Interviewer: What is the target, and where is the site?

Designer: It is a bacterial glyoxalase, possibly one domain of it. Our nanobody sits against its helices and the loop at its C-terminal end.

Interviewer: The target sequence is: MNSKVRPNLINLINSNTSDIERFQNEVLRPIIKMQNNLLVAFFKNYIKNNKIKFNTLKAEVQENKINTILTKDINFKNILIGSIIGHLEENEIEIYFKYKTEINKRIIQIIKQRLHDNFIIHDEAS

The starting nanobody, numbered sequentially, is: QVQLVETGGGLVQAGGSLRLSCVASGGTDNILNMGWFRQAPGKERDFVAGIGLIVGITYYQDSVKGRFTISRDNAKNTVYLQMNSLKPEDTAVYYCKAIADSEDPSEPSEPVWGRGTLVTVSS

Backbone model:
Amino acid sequence: MNSKVRPNLINLINSNTSDIERFQNEVLRPIIKMQNNLLVAFFKNYIKNNKIKFNTLKAEVQENKINTILTKDINFKNILIGSIIGHLEENEIEIYFKYKTEINKRIIQIIKQRLHDNFIIHDEAS
Amino acid sequence: QVQLVETGGGLVQAGGSLRLSCVASGGTDNILNMGWFRQAPGKERDFVAGIGLIVGITYYQDSVKGRFTISRDNAKNTVYLQMNSLKPEDTAVYYCKAIADSEDPSEPSEPVWGRGTLVTVSS
Repeated sequence: MNSKVRPNLINLINSNTSDIERFQNEVLRPIIKMQNNLLVAFFKNYIKNNKIKFNTLKAEVQENKINTILTKDINFKNILIGSIIGHLEENEIEIYFKYKTEINKRIIQIIKQRLHDNFIIHDEAS
Repeated sequence: QVQLVETGGGLVQAGGSLRLSCVASGGTDNILNMGWFRQAPGKERDFVAGIGLIVGITYYQDSVKGRFTISRDNAKNTVYLQMNSLKPEDTAVYYCKAIADSEDPSEPSEPVWGRGTLVTVSS
């Protein structure tokens, strides 16, 4: 029995921007939420293998580190994107091919926030 | 929606100890991390300690390292802050904070705050 479930996206309408935002909210966010523990495991392994003492860094530096890793390490970025797009249905993959560059950007943006929410306890005062 | 309730505040002499509790209820499976912040009179709210519930990593502000310990009890949906060797400058309202996923998977995660508990450390 699969432990992962997410909603099915049936239709997209409106302008390209509206279609992409709908795809993001109805397809990407549910998949990335479903993959939370996997994404955490990937990032923990990455910082361990690269000897990054992440938990000793201030929150501002931690956020910059997440951003840098997901921007500069193309192999790691593509692994994370792959873990998300591997869950697309056939009708969704056609949408992905049409808007690949923008959808990849949004996947990374959401993953950055997901990692922040798991790894960084933000100081309201700073 | 997740709700947080802090307990354990009070008056204590310098050098003493207190244990704060933060009990979470309502959708607790959606909580990603929890932490403690404090606000002293006339100051901005400041981070104290935090714990990533999925990650399993703890974080401490430098001024409390070695004196405060954050821990959790998953069975009770509770996060604790053990405060030892208390100093007058630790006097503040202590707030519990959590980052929680929305019940709707299409919505982003959001912060949740407790109402706070007062800790007073007298000389």

Designer: Every structure, and every verdict on binding, is computed rather than measured. Each mutant is built on, and compared with, the best design so far, the incumbent.

Interviewer: Binder Ile54 touches target Val40, Ile99 touches Asp117, and Pro108 grazes Arg29. Would I54V, I99L and P108D damage the interface?

Designer: No, predicted binding benefits greatly, and this becomes the incumbent. Val54 adds target Asn37, Leu99 keeps Asp117, and Asp108 forms a salt bridge with Arg114. That pairing plausibly helps despite Asp117's like charge nearby, though no mutation is isolated.

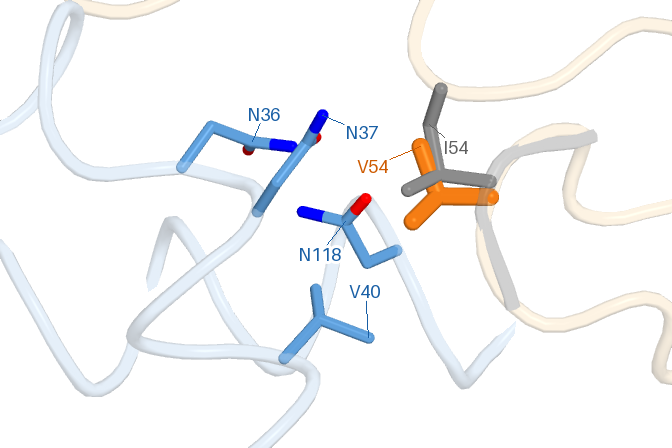
I54V beside target Asn37 and Val40, with old side chains gray, new ones orange and target residues blue. Dashes in these pictures mark polar contacts in a single prediction; the text goes by what most predictions agree on, which may be fewer bonds.

Interviewer: Binder Val55 contacts target Val40, Asn118 and Phe119, while Pro105 skims Asn25 and Arg29. Do V55Y and P105M improve binding?

Designer: No, they worsen predicted binding. Met105 gains contacts around target Ile10, but Tyr55 leaves Val40 and Asn118. Perhaps that patch suits a compact side chain.

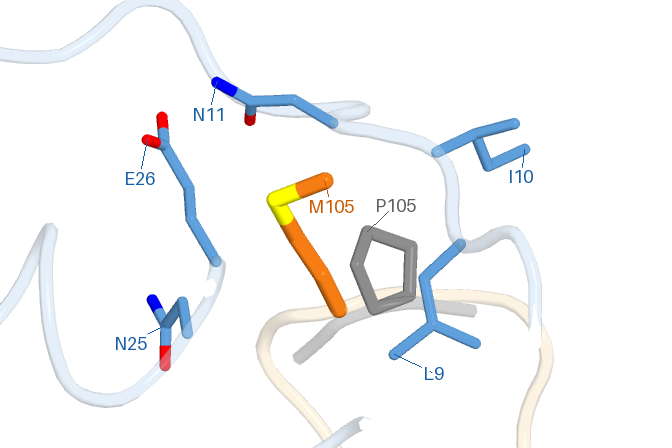
P105M with target Leu9, Ile10 and Asn25.

Interviewer: Binder Ile51 brushes target Ile121, Val54 meets Asn37 and Val40, and Ser102's backbone hydrogen-bonds to Lys33. Does binding rise after I51F, V54T and S102Y?

Designer: No, it falls sharply in the model. Phe51 and Thr54 keep similar contacts, but positions 102 and 107 lose their bonds to target Lys33, which may explain it.

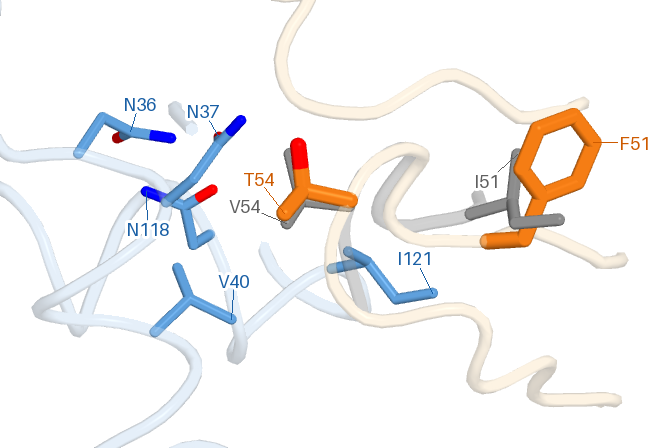
V54T and I51F near target Val40 and Ile121.

Interviewer: Binder Gly52 lies just within reach of target Ile121, and Asp108 pairs with Arg114. Do G52R and D108S hurt or help?

Designer: They are predicted to hurt badly. No reliable binding arrangement emerges, so crowding by arginine and loss of the salt bridge are only guesses.

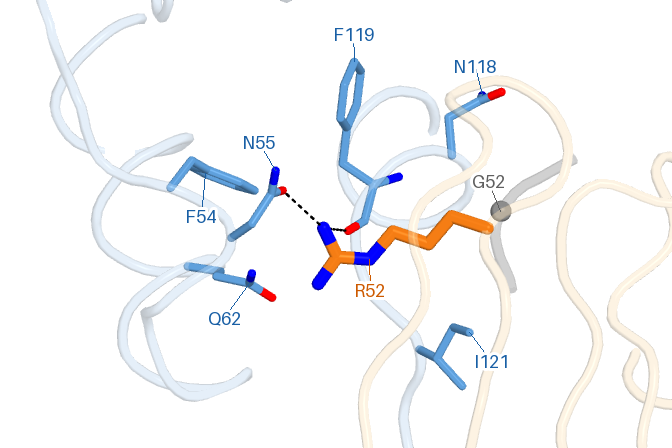
G52R with target Phe119 and Ile121.

Interviewer: Binder Glu107 bonds to target Lys33 through its backbone. Would E107K damage the interface?

Designer: No, binding likely benefits, and this is the new incumbent. Lys107 keeps the same bond, so the contacts don't explain the gain.

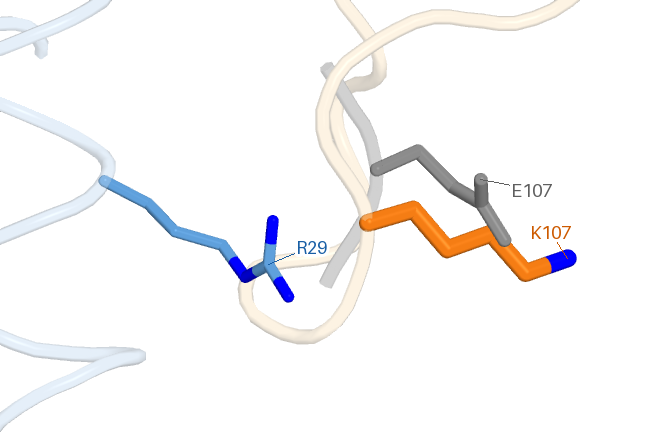
E107K near target Arg29.

Interviewer: Binder Leu32 rests against target Asp117 and Asn118, Lys97 grazes Glu124, and Asp108 bridges to Arg114. Do L32I, K97S and D108E improve binding?

Designer: No, predicted binding is much worse. Ile32 keeps its partners, but Ser97 and Glu108 hold none. Glutamate preserves the charge, so side-chain length may matter at 108.

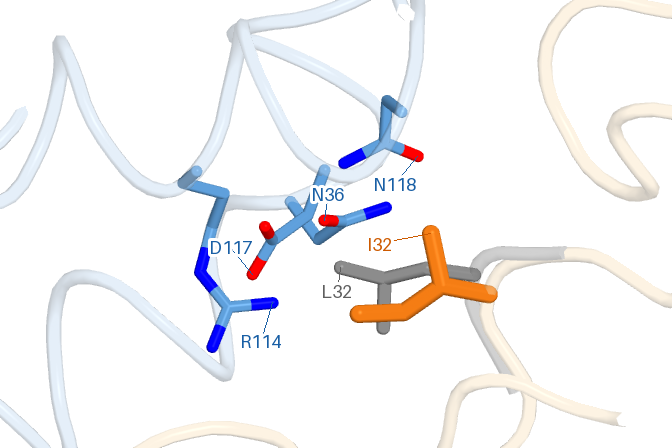
L32I beside target Asp117 and Asn118.

Interviewer: Binder Ile57 touches target Asn55, Phe119 and Ile121, and Asp108 has its salt bridge. Does binding rise after I57T and D108P?

Designer: No, the prediction drops steeply. Thr57 retains only Asn55, and Pro108 has no lasting contact. Lost hydrophobic packing and lost charge pairing could both contribute.

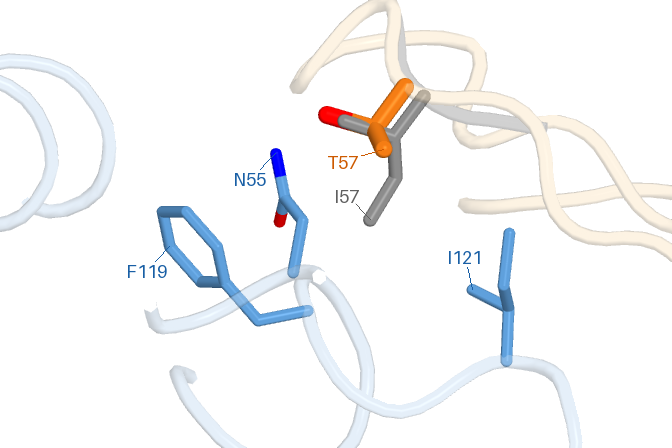
I57T with target Asn55, Phe119 and Ile121.

Interviewer: Binder Leu99 leans on target Asp117, and Ser106 skims Asn25 and Arg29. Do L99F and S106G hurt or help?

Designer: They hurt, by prediction. The nanobody shifts, Phe99 leaves Asp117, Gly106 loses touch, and several contacts with target Lys33 vanish. The ring may be too bulky, or glycine may loosen the loop.

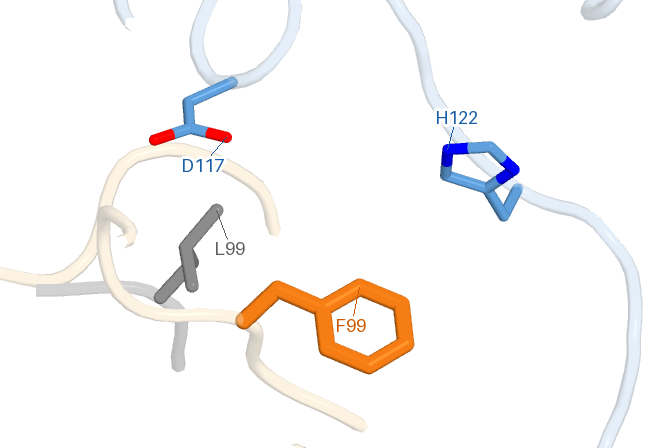
L99F near target Asp117 and His122.

Interviewer: With binder Leu99 on target Asp117 and Asp108 on Arg114, would L99I and D108P damage the interface?

Designer: Yes, binding likely suffers greatly. Both restore starting residues. Ile99 still touches Asp117, whereas Pro108 cannot pair with Arg114, making it the likelier cause.

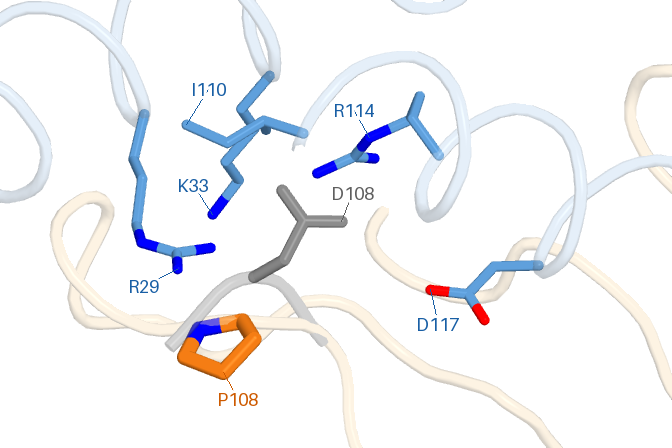
D108P with target Arg29, Arg114 and Asp117.

Interviewer: Binder Asn33 hydrogen-bonds to target Asp117's backbone, and Tyr59 lies against Ile121. Do N33R and Y59G improve binding?

Designer: Yes, predicted binding improves, giving a new incumbent. Arg33 keeps the bond and adds a salt bridge to target Asp123, while binder Lys97 gains a bond to Glu124's backbone. Engaging this acidic loop may outweigh the packing lost at Gly59 and Leu32.

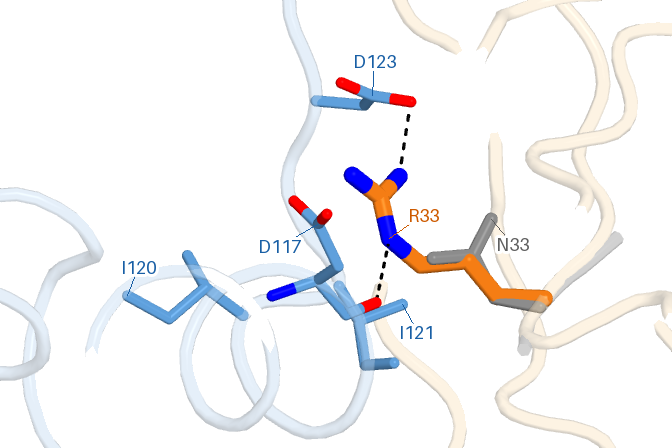
N33R with target Asp117 and Asp123.

Interviewer: Binder Thr58 brushes target Ile121, Ser102 bonds to Lys33, and Pro105 grazes Asn25 and Arg29. Does binding rise after T58H, S102N and P105K?

Designer: No, it is expected to fall. His58 changes little, and Lys105 bonds to Lys33 as Asn102 lets go. Binder Asp108 swaps target Arg114 for Arg29, and Ser109 loses Asp117, suggesting a less favorable loop arrangement.

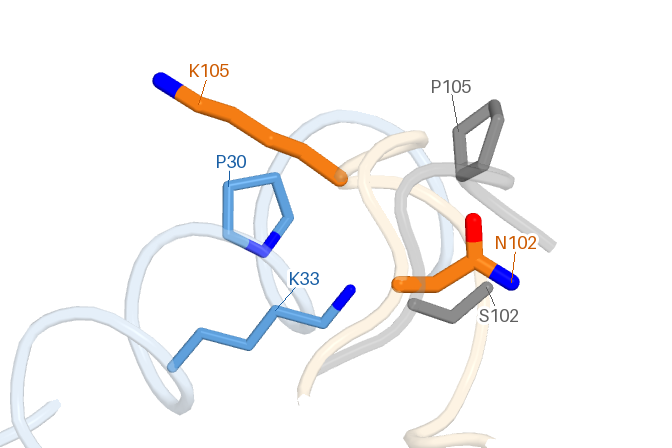
P105K and S102N near target Pro30 and Lys33, with the old binder laid onto the new pose.

Interviewer: Binder Glu103 has no stable partner on the target. Does E103K hurt or help?

Designer: Neither, in the model, so the incumbent stays. Lys103 finds no partner either, which probably explains why reversing the charge matters little.

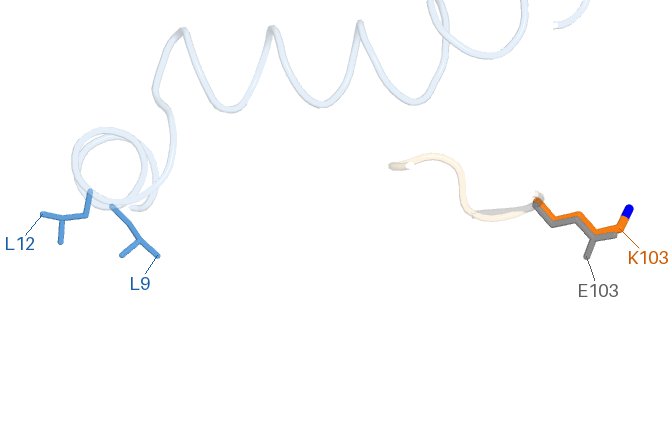
E103K with target Leu9 and Leu12.

Interviewer: Binder Ile57 contacts target Asn55 and Ile121, Asp101 engages Lys33 and Arg114, and Ser102 bonds to Lys33. Would I57L, D101E and S102Q damage the interface?

Designer: Yes, binding likely suffers. Glu101 keeps its partners, but Leu57 loses Ile121, Gln102 loses its bond, and Asp108's bridge breaks. The longer side chains may disturb the CDR3 loop.

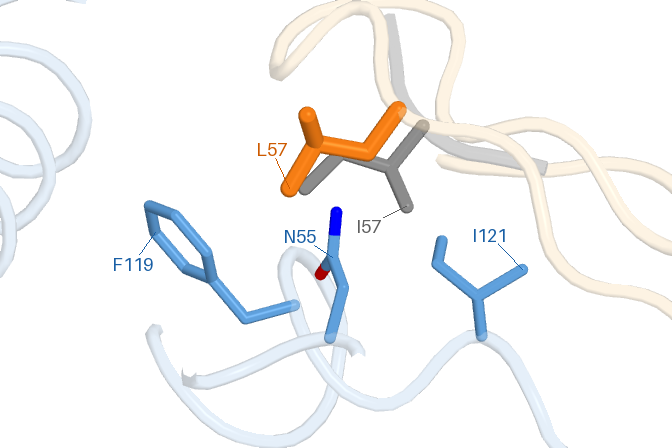
I57L with target Asn55, Phe119 and Ile121.

Interviewer: Binder Val54 sits against target Asn37 and Val40, Glu103 is free, and Asp108 pairs with Arg114. Do V54A, E103P and D108P improve binding?

Designer: No, computed binding is far worse. Pro103 stays free, Ala54 seems too short to pack well, and Pro108 forfeits the salt bridge.

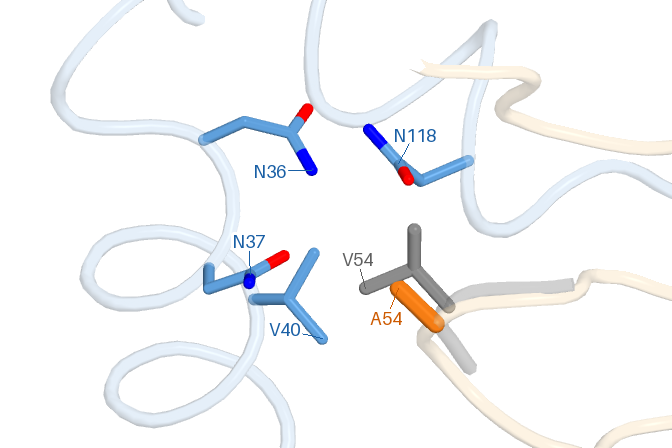
V54A beside target Asn37 and Val40.

Interviewer: Binder Ile57 meets target Asn55 and Ile121, Asp104 grazes Lys33, and Asp108 holds Arg114. Does binding rise after I57T, D104N and D108P?

Designer: No, it is predicted to fall. Thr57 loses Ile121, Asn104 loses touch, and Pro108 only skims Arg29. Removing two acids near this basic surface is plausibly costly.

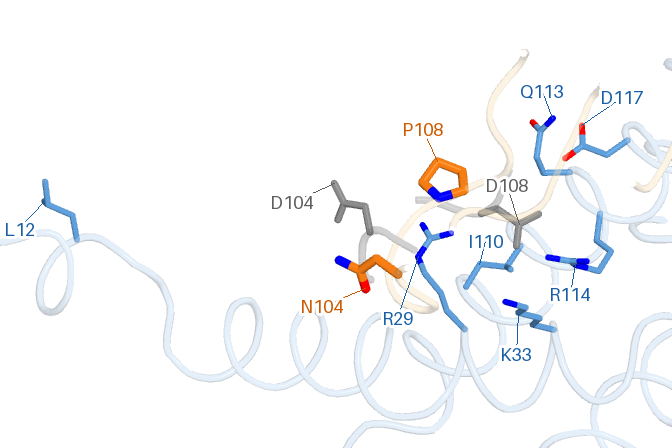
D108P and D104N with target Arg29, Lys33 and Arg114.

Interviewer: Which design is best overall?

Designer: The mutant carrying N33R, I54V, Y59G, I99L, E107K and P108D. Its interface is confidently modelled, and its predicted binding far exceeds the start's.

Its sequence is: QVQLVETGGGLVQAGGSLRLSCVASGGTDNILRMGWFRQAPGKERDFVAGIGLVVGITGYQDSVKGRFTISRDNAKNTVYLQMNSLKPEDTAVYYCKALADSEDPSKDSEPVWGRGTLVTVSS

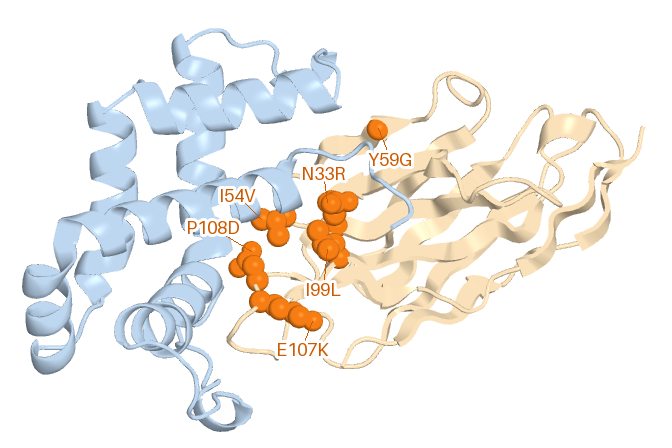
The final complex, target pale blue and binder pale orange, with changed side chains as orange spheres.

Interviewer: What does this target want from a binder?

Designer: The predictions favor complementary charges: binder Asp101 and Asp108 facing target Arg114, and binder Arg33 and Lys97 facing target Asp123. They favor medium-sized aliphatic residues at binder 54, 55, 57 and 99, covering target Val40, Phe119, Ile121 and Asp117, while framework Phe37 and Phe47 cradle the terminal loop. Binder Ser102 and Lys107 hold target Lys33 through their backbones, and position 103 tolerates either charge.

They discourage replacing Asp108, even with glutamate, enlarging Ser102, or placing aromatic rings at 55 or 99. Those mutations all come with others, so each warning is an inference.